# Design review: a nanobody against a Chloroflexota DUF3850 domain

The target is a DUF3850 domain-containing protein from unclassified Chloroflexota, possibly just one domain of it.

Target sequence: METEIYESDPFTAKKQNLLARFTSDYRFQKGDELYIHQGEGRPLKVRLIDVRVHLQDGGRLTRELLALKV

Starting nanobody: QVQLVETGGGLVQTGGSLRLSCKASGRIFRNSDMGWFRQAPGKERDFVAKIERSDGSTTYADSVKGRFTISRDNASNMVYLLMNNLKPEDTAVYYCAAVPPGEYYYSGGFYVKYWGQGTQVTVSS

A model of the two together, with the target as the first chain:
Amino acid sequence: METEIYESDPFTAKKQNLLARFTSDYRFQKGDELYIHQGEGRPLKVRLIDVRVHLQDGGRLTRELLALKV
Amino acid sequence: QVQLVETGGGLVQTGGSLRLSCKASGRIFRNSDMGWFRQAPGKERDFVAKIERSDGSTTYADSVKGRFTISRDNASNMVYLLMNNLKPEDTAVYYCAAVPPGEYYYSGGFYVKYWGQGTQVTVSS
Repeated sequence: METEIYESDPFTAKKQNLLARFTSDYRFQKGDELYIHQGEGRPLKVRLIDVRVHLQDGGRLTRELLALKV
Repeated sequence: QVQLVETGGGLVQTGGSLRLSCKASGRIFRNSDMGWFRQAPGKERDFVAKIERSDGSTTYADSVKGRFTISRDNASNMVYLLMNNLKPEDTAVYYCAAVPPGEYYYSGGFYVKYWGQGTQVTVSS
């Protein structure tokens, strides 16, 4: 499943910066904590606040994850 | 204990200015991103401005950019909202807000942990 992780903002709850894009069948849940490694030192720690699954035309599933820094 | 207390609301004419103040407890202030929201009669609470604790970076809603300025005074644990060139559509109850890192509380569409009681701003035409 095509998956995108976005940073959100607690003051607006809106989707903001893209943190990661990948394909995986891993089952993410609201409340999961992730360490996102970007190759430049310490990973970014986030908590998932939303899991959005989109049924696209032709039946393909895509997924957006919203996260807050913790 | 009361965490956030807003003052400075009132009645002002179109084109006028007003400064809102928010007193926070020292613990809340030091550890939080701070902000302002507003709620007009019959409408949902809307984001106005925030100021980050780490570097003082500011963010504004499009409807107030260039007219409103958020600032913080670490010595007094105060957050301010200077509102210039006020318009009737700025009429609302204004709320101080605080979000300590990792301390999120979902309510009303936002993840704000602490709210003040609000102060009324009325802009007459």

The site centres on the target loop from Asp9 to Ala13. Target Phe11 lies among binder Asp33, Phe37, Phe47, Lys50, Val99 and Phe110, and Lys50 forms a salt bridge with target Asp9. Binder Tyr104 and Tyr111, both in CDR3, reach target Pro10 and Leu68.

Every structure and outcome here is a computational prediction, with nothing measured in a lab. Numbering is sequential along each chain. Each candidate is compared with the parent sequence, the best design up to that point.

## 1. Y111N

Predicted affinity falls sharply with Y111N. Binder Tyr111 rests against target Pro10, Ala13, Ile49 and Leu68 and makes a backbone hydrogen bond with Pro10. Small, polar asparagine probably covers this hydrophobic patch less well, but the candidate has no reliable pose to inspect.

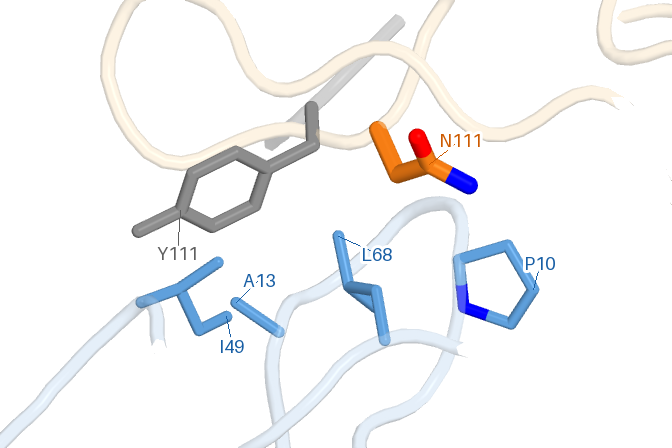
Y111N beside target Pro10, Ala13, Ile49 and Leu68, with the old side chain gray, the new one orange and target residues blue. Here and below, any dashes link polar atoms that lie close in one sampled model; a bond that most other predictions lack is treated as absent in the text.

## 2. F110S

The F110S substitution increases predicted affinity. The CDR3 phenylalanine lies against target Phe11 and Thr12, whereas serine only grazes Pro10 and Phe11. Binder Val112 now meets target Phe11, perhaps compensating for the missing ring. F110S enters the parent sequence.

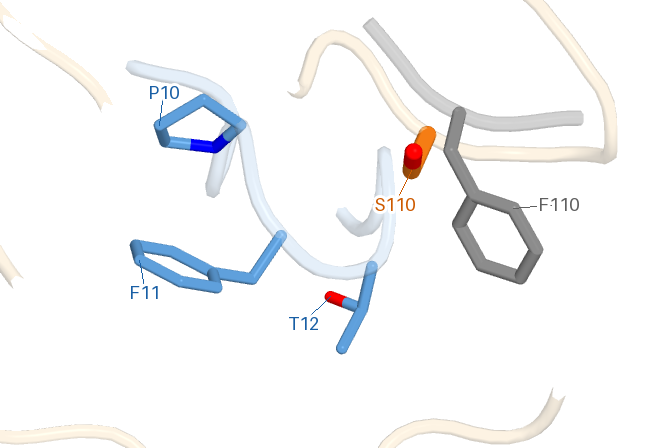
F110S with target Pro10, Phe11 and Thr12.

## 3. G109P and Y111N

Together, G109P and Y111N greatly weaken modelled binding. Binder Gly109, which brushes target Phe11, Thr12 and Ala13, becomes a rigid proline while the neighbouring Tyr111 ring is removed. No dependable pose emerges, and either change could be responsible.

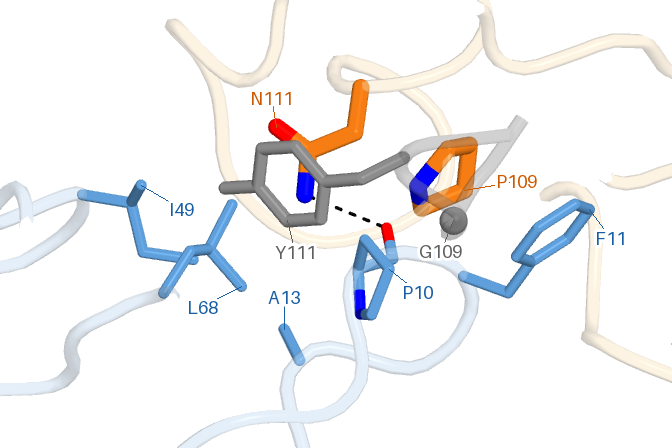
G109P and Y111N near target Pro10, Phe11, Ala13, Ile49 and Leu68.

## 4. D33N and G109K

The D33N, G109K candidate is predicted to bind about as strongly as the parent sequence, which stays. In CDR1, Asn33 meets target Phe11 as aspartate does, suggesting that this contact needs no charge. Binder Lys109 remains peripheral, and Tyr104 loses its packing against target Lys69.

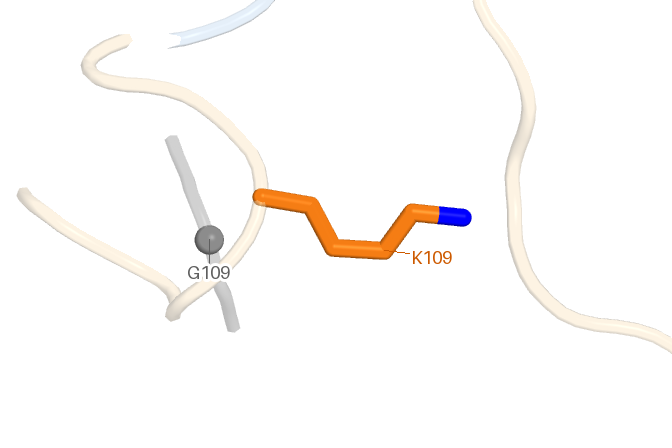
G109K, with no target residue near enough to draw.

## 5. G35P and Y111R

With G35P and Y111R, the binder is expected to bind far less tightly. Binder Gly35 lies at the edge of target Phe11, and proline could distort its strand. Arg111 brings charge to the target's hydrophobic patch. The pose is too uncertain to separate these possibilities.

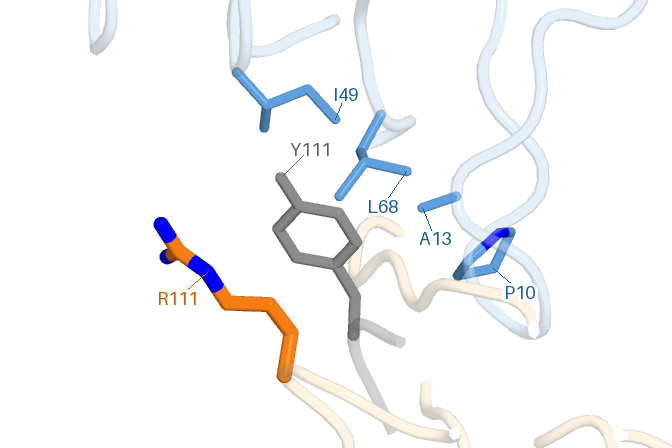
Y111R, overlaid on the earlier design's pose, with target Pro10, Ala13, Ile49 and Leu68.

## 6. Y105G and Y111N

For Y105G with Y111N, predicted binding improves. Binder position 105 makes no lasting target contact as either residue. Asn111 keeps the backbone hydrogen bond and its contacts with target Pro10 and Leu68, giving up Ala13 and Ile49. Binder Tyr106 now leans on and hydrogen-bonds to target Arg47, and Tyr104 picks up target Val70.

Because Y111N fares badly in candidates 1 and 3, glycine may be letting CDR3 settle differently, although Y105G is not tested alone. Both substitutions are carried forward.

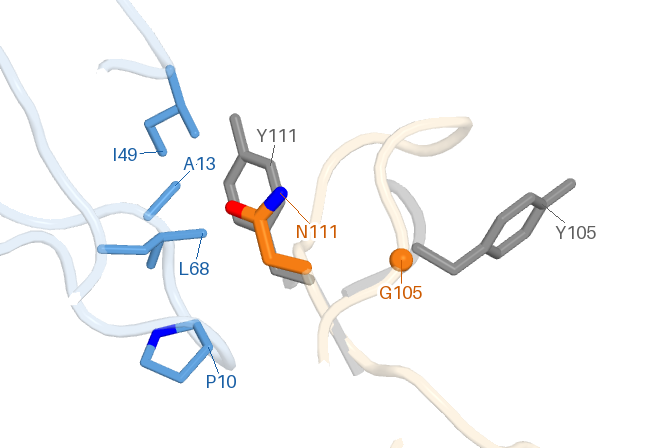
Y105G and Y111N with target Pro10, Ala13, Ile49 and Leu68.

## 7. G102D and Y104F

Predicted affinity is much diminished by G102D with Y104F. Binder Tyr104 spans target Pro10, Leu68, Lys69 and Val70 and hydrogen-bonds to the Lys69 backbone. Phenylalanine lacks its hydroxyl, while aspartate may restrict CDR3 where Gly102 skims Lys69. With no credible pose, the cause stays open.

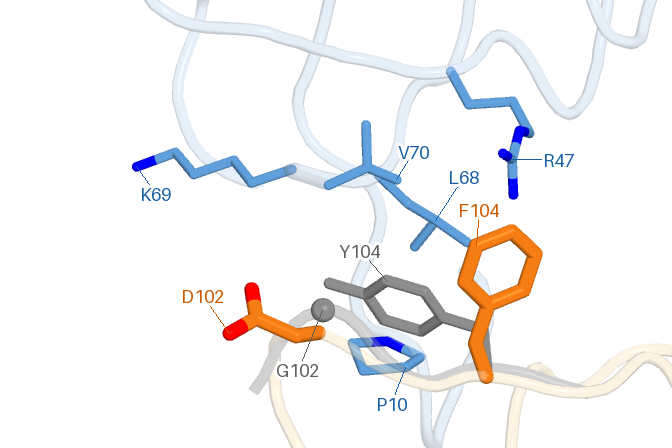
G102D and Y104F, overlaid on the earlier design's pose, with target Pro10, Arg47, Leu68, Lys69 and Val70.

## 8. S110F

The S110F reversion leaves predicted affinity essentially unaltered. The ring regains contact with target Phe11 and Thr12, without a net benefit. Serine's earlier advantage thus seems to depend on the surrounding loop. The parent sequence keeps Ser110.

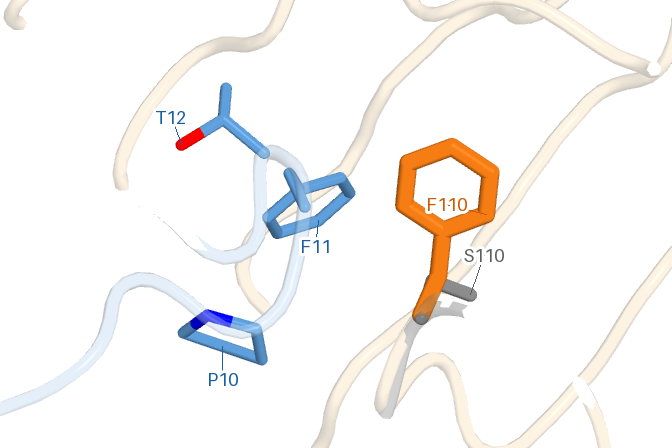
S110F with target Pro10, Phe11 and Thr12.

## 9. K50S

K50S in CDR2 severely weakens modelled binding. Serine still touches target Phe11 but cannot form the salt bridge with Asp9. Binder Tyr104 and Tyr106 also lose packing against target Val70 and Arg47, respectively, so the charge pair may help position the whole nanobody.

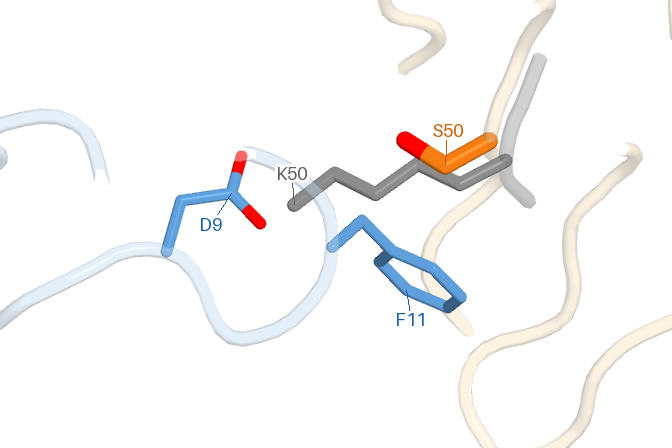
K50S with target Asp9 and Phe11.

## 10. M34L and N111M

The M34L, N111M candidate is predicted to bind much less strongly. Local contacts do not explain this: binder Leu34 still just skims target Phe11, and Met111 reproduces asparagine's contacts. Further away, binder Tyr104 loses packing against target Lys69 and Val70, and Tyr106 against Arg47. Either substitution might shift CDR3.

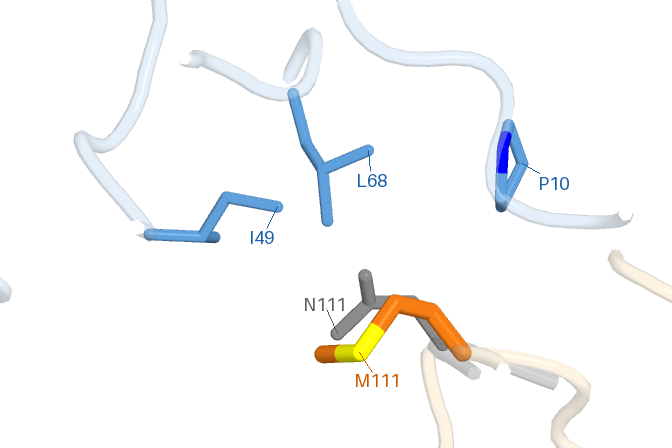
N111M with target Pro10, Ile49 and Leu68.

## 11. G109P

With G109P alone, the binder is expected to bind far less tightly, and no trustworthy pose is found. Binder Gly109 only brushes target Ala13, so a backbone constraint unsuited to this version of CDR3 is a likelier cause than lost contact.

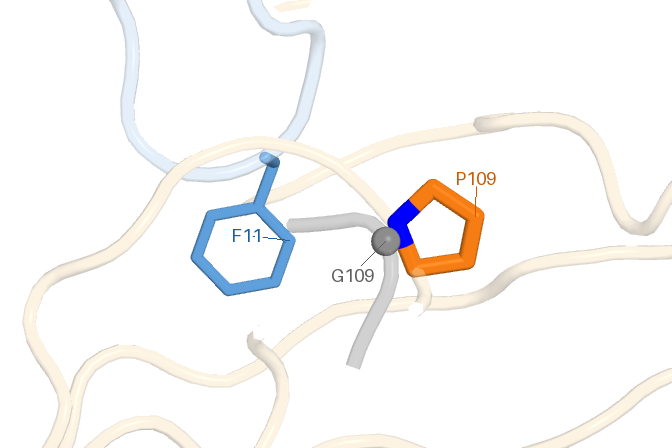
G109P with target Phe11.

## 12. P101K

For P101K, predicted binding holds roughly steady. Neither proline nor lysine at this CDR3 position engages the target consistently, which may explain the tolerance. The parent sequence is retained.

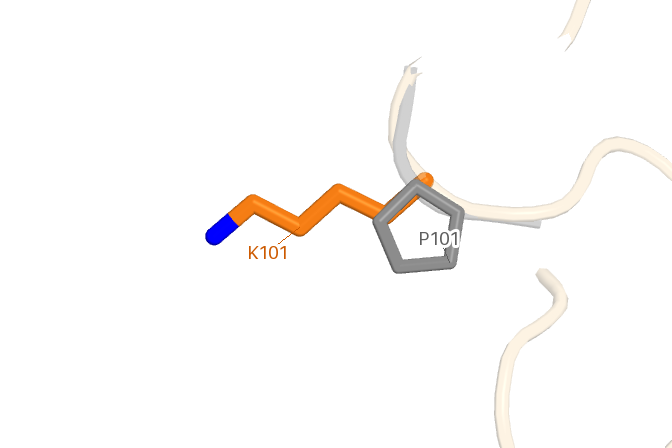
P101K, with no target residue within drawing range.

## 13. G109P and S110F

Predicted affinity rises when G109P accompanies S110F. Binder Pro109 merely grazes target Ala13, as glycine does, while Phe110 settles against target Phe11 and Thr12. On this same parent sequence, S110F alone is neutral and G109P alone is very damaging, so the gain belongs to the pair. Proline may fix a loop shape that works only with the ring beside it. Both are carried forward.

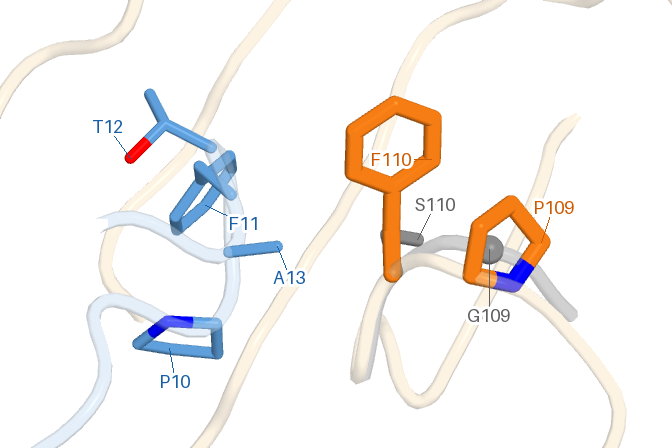
G109P and S110F with target Pro10, Phe11, Thr12 and Ala13.

## 14. V99Y and N111Y

Combining V99Y and N111Y sharply decreases predicted affinity and leaves the pose unresolved. Binder Val99 sits against target Pro10 and Phe11, and Asn111 also meets Pro10. Two added rings may crowd this area, though neither is tested separately here.

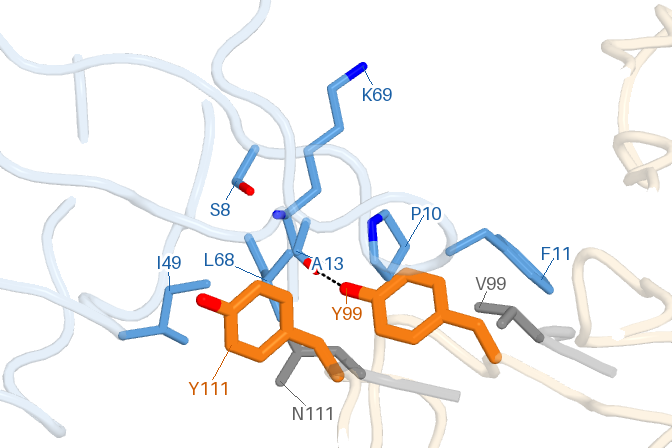
V99Y and N111Y with target Ser8, Pro10, Phe11, Ala13, Ile49, Leu68 and Lys69.

## 15. G35L and K50R

G35L with K50R greatly weakens modelled binding, and the placement becomes unreliable. Arginine preserves the positive charge facing target Asp9, though with a different shape. Leu35 may take space that target Phe11 needs. Arginine's own effect cannot be judged.

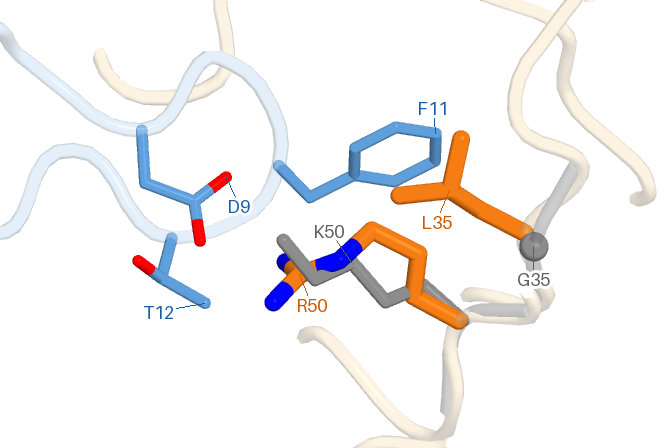
G35L and K50R, overlaid on the earlier design's pose, with target Asp9, Phe11 and Thr12.

## 16. D33T and K50E

The D33T, K50E candidate is predicted to bind less strongly. Both new side chains still contact target Phe11, but Glu50 replaces the salt bridge with a like charge near target Asp9. Repulsion is a plausible cause, although the drop is milder than for K50S on an earlier parent sequence, and Thr33's share is unknown.

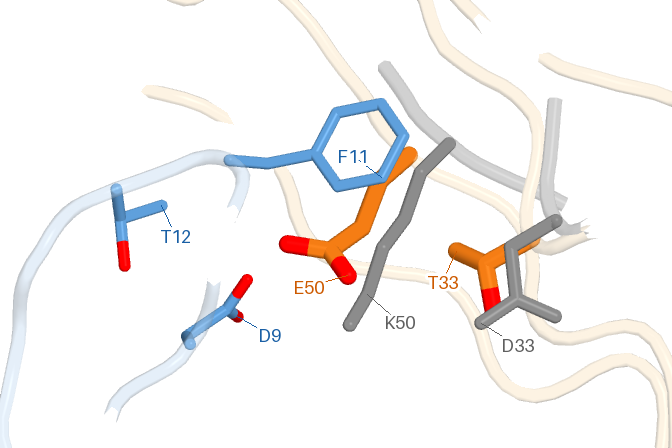
D33T and K50E with target Asp9, Phe11 and Thr12.

## 17. G35M and Y104F

With G35M and Y104F, binding is expected to be far weaker, and no convincing pose appears. Binder Met35 adds bulk beside target Phe11, while Phe104 lacks the hydroxyl that may bond to the backbone of target Lys69. Either could account for the loss.

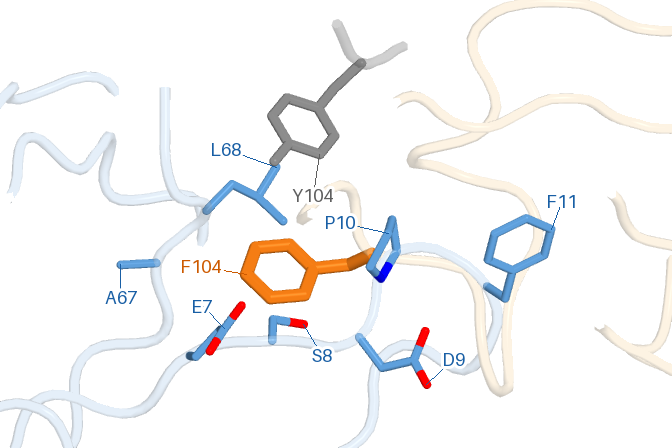
Y104F, overlaid on the earlier design's pose, with target Glu7 through Phe11, Ala67 and Leu68.

## 18. G35L and F110W

For G35L with F110W, predicted binding deteriorates steeply. Both substitutions enlarge binder residues bordering target Phe11, so crowding is plausible, but the pose is too doubtful to confirm it.

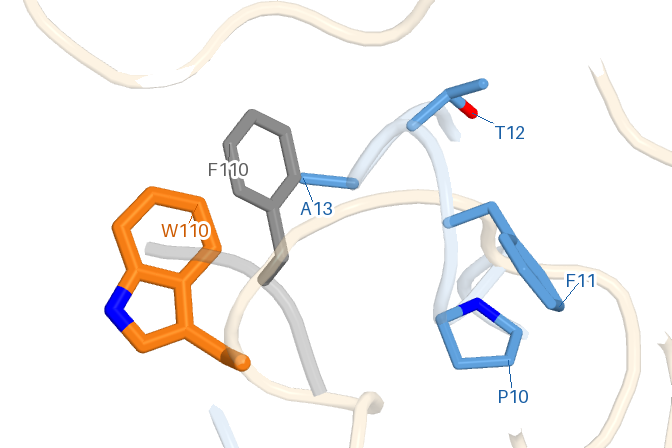
F110W, overlaid on the earlier design's pose, with target Pro10, Phe11, Thr12 and Ala13.

## The overall best design

Candidate 13 is the best, differing from the start by Y105G, G109P and Y111N, with Phe110 restored. Its predicted binding is far stronger than the starting nanobody's, and confidence in its interface is moderate.

Final sequence: QVQLVETGGGLVQTGGSLRLSCKASGRIFRNSDMGWFRQAPGKERDFVAKIERSDGSTTYADSVKGRFTISRDNASNMVYLLMNNLKPEDTAVYYCAAVPPGEYGYSGPFNVKYWGQGTQVTVSS

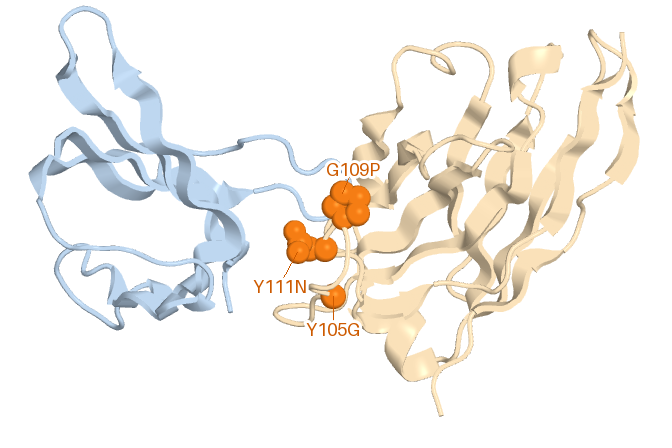
The final complex, with the target pale blue, the binder pale orange and side chains that differ from the start as orange spheres.

## What this target wants

The predictions favor a largely hydrophobic enclosure for target Phe11, formed by binder Phe37, Phe47, Val99, Phe110 and Val112, with Asp33 alongside. They also favor lysine at binder position 50, paired with target Asp9.

In CDR3, the preferred arrangement uses tyrosines for both packing and hydrogen bonding: Tyr104 along target Leu68 to Val70, and Tyr106 against target Arg47, Ile49 and Leu68. Compact Asn111 holds a backbone hydrogen bond to target Pro10, but succeeds only in designs with Gly105. Likewise, Pro109 helps only with Phe110, so these positions are best treated as pairs.

The predictions argue against serine or glutamate at binder position 50. Every candidate that replaces binder Gly35 or Tyr104 also fares much worse, though always with a second substitution, so keeping both is prudent rather than proven. Binder position 101 tolerates lysine, and position 33 appears to accept asparagine.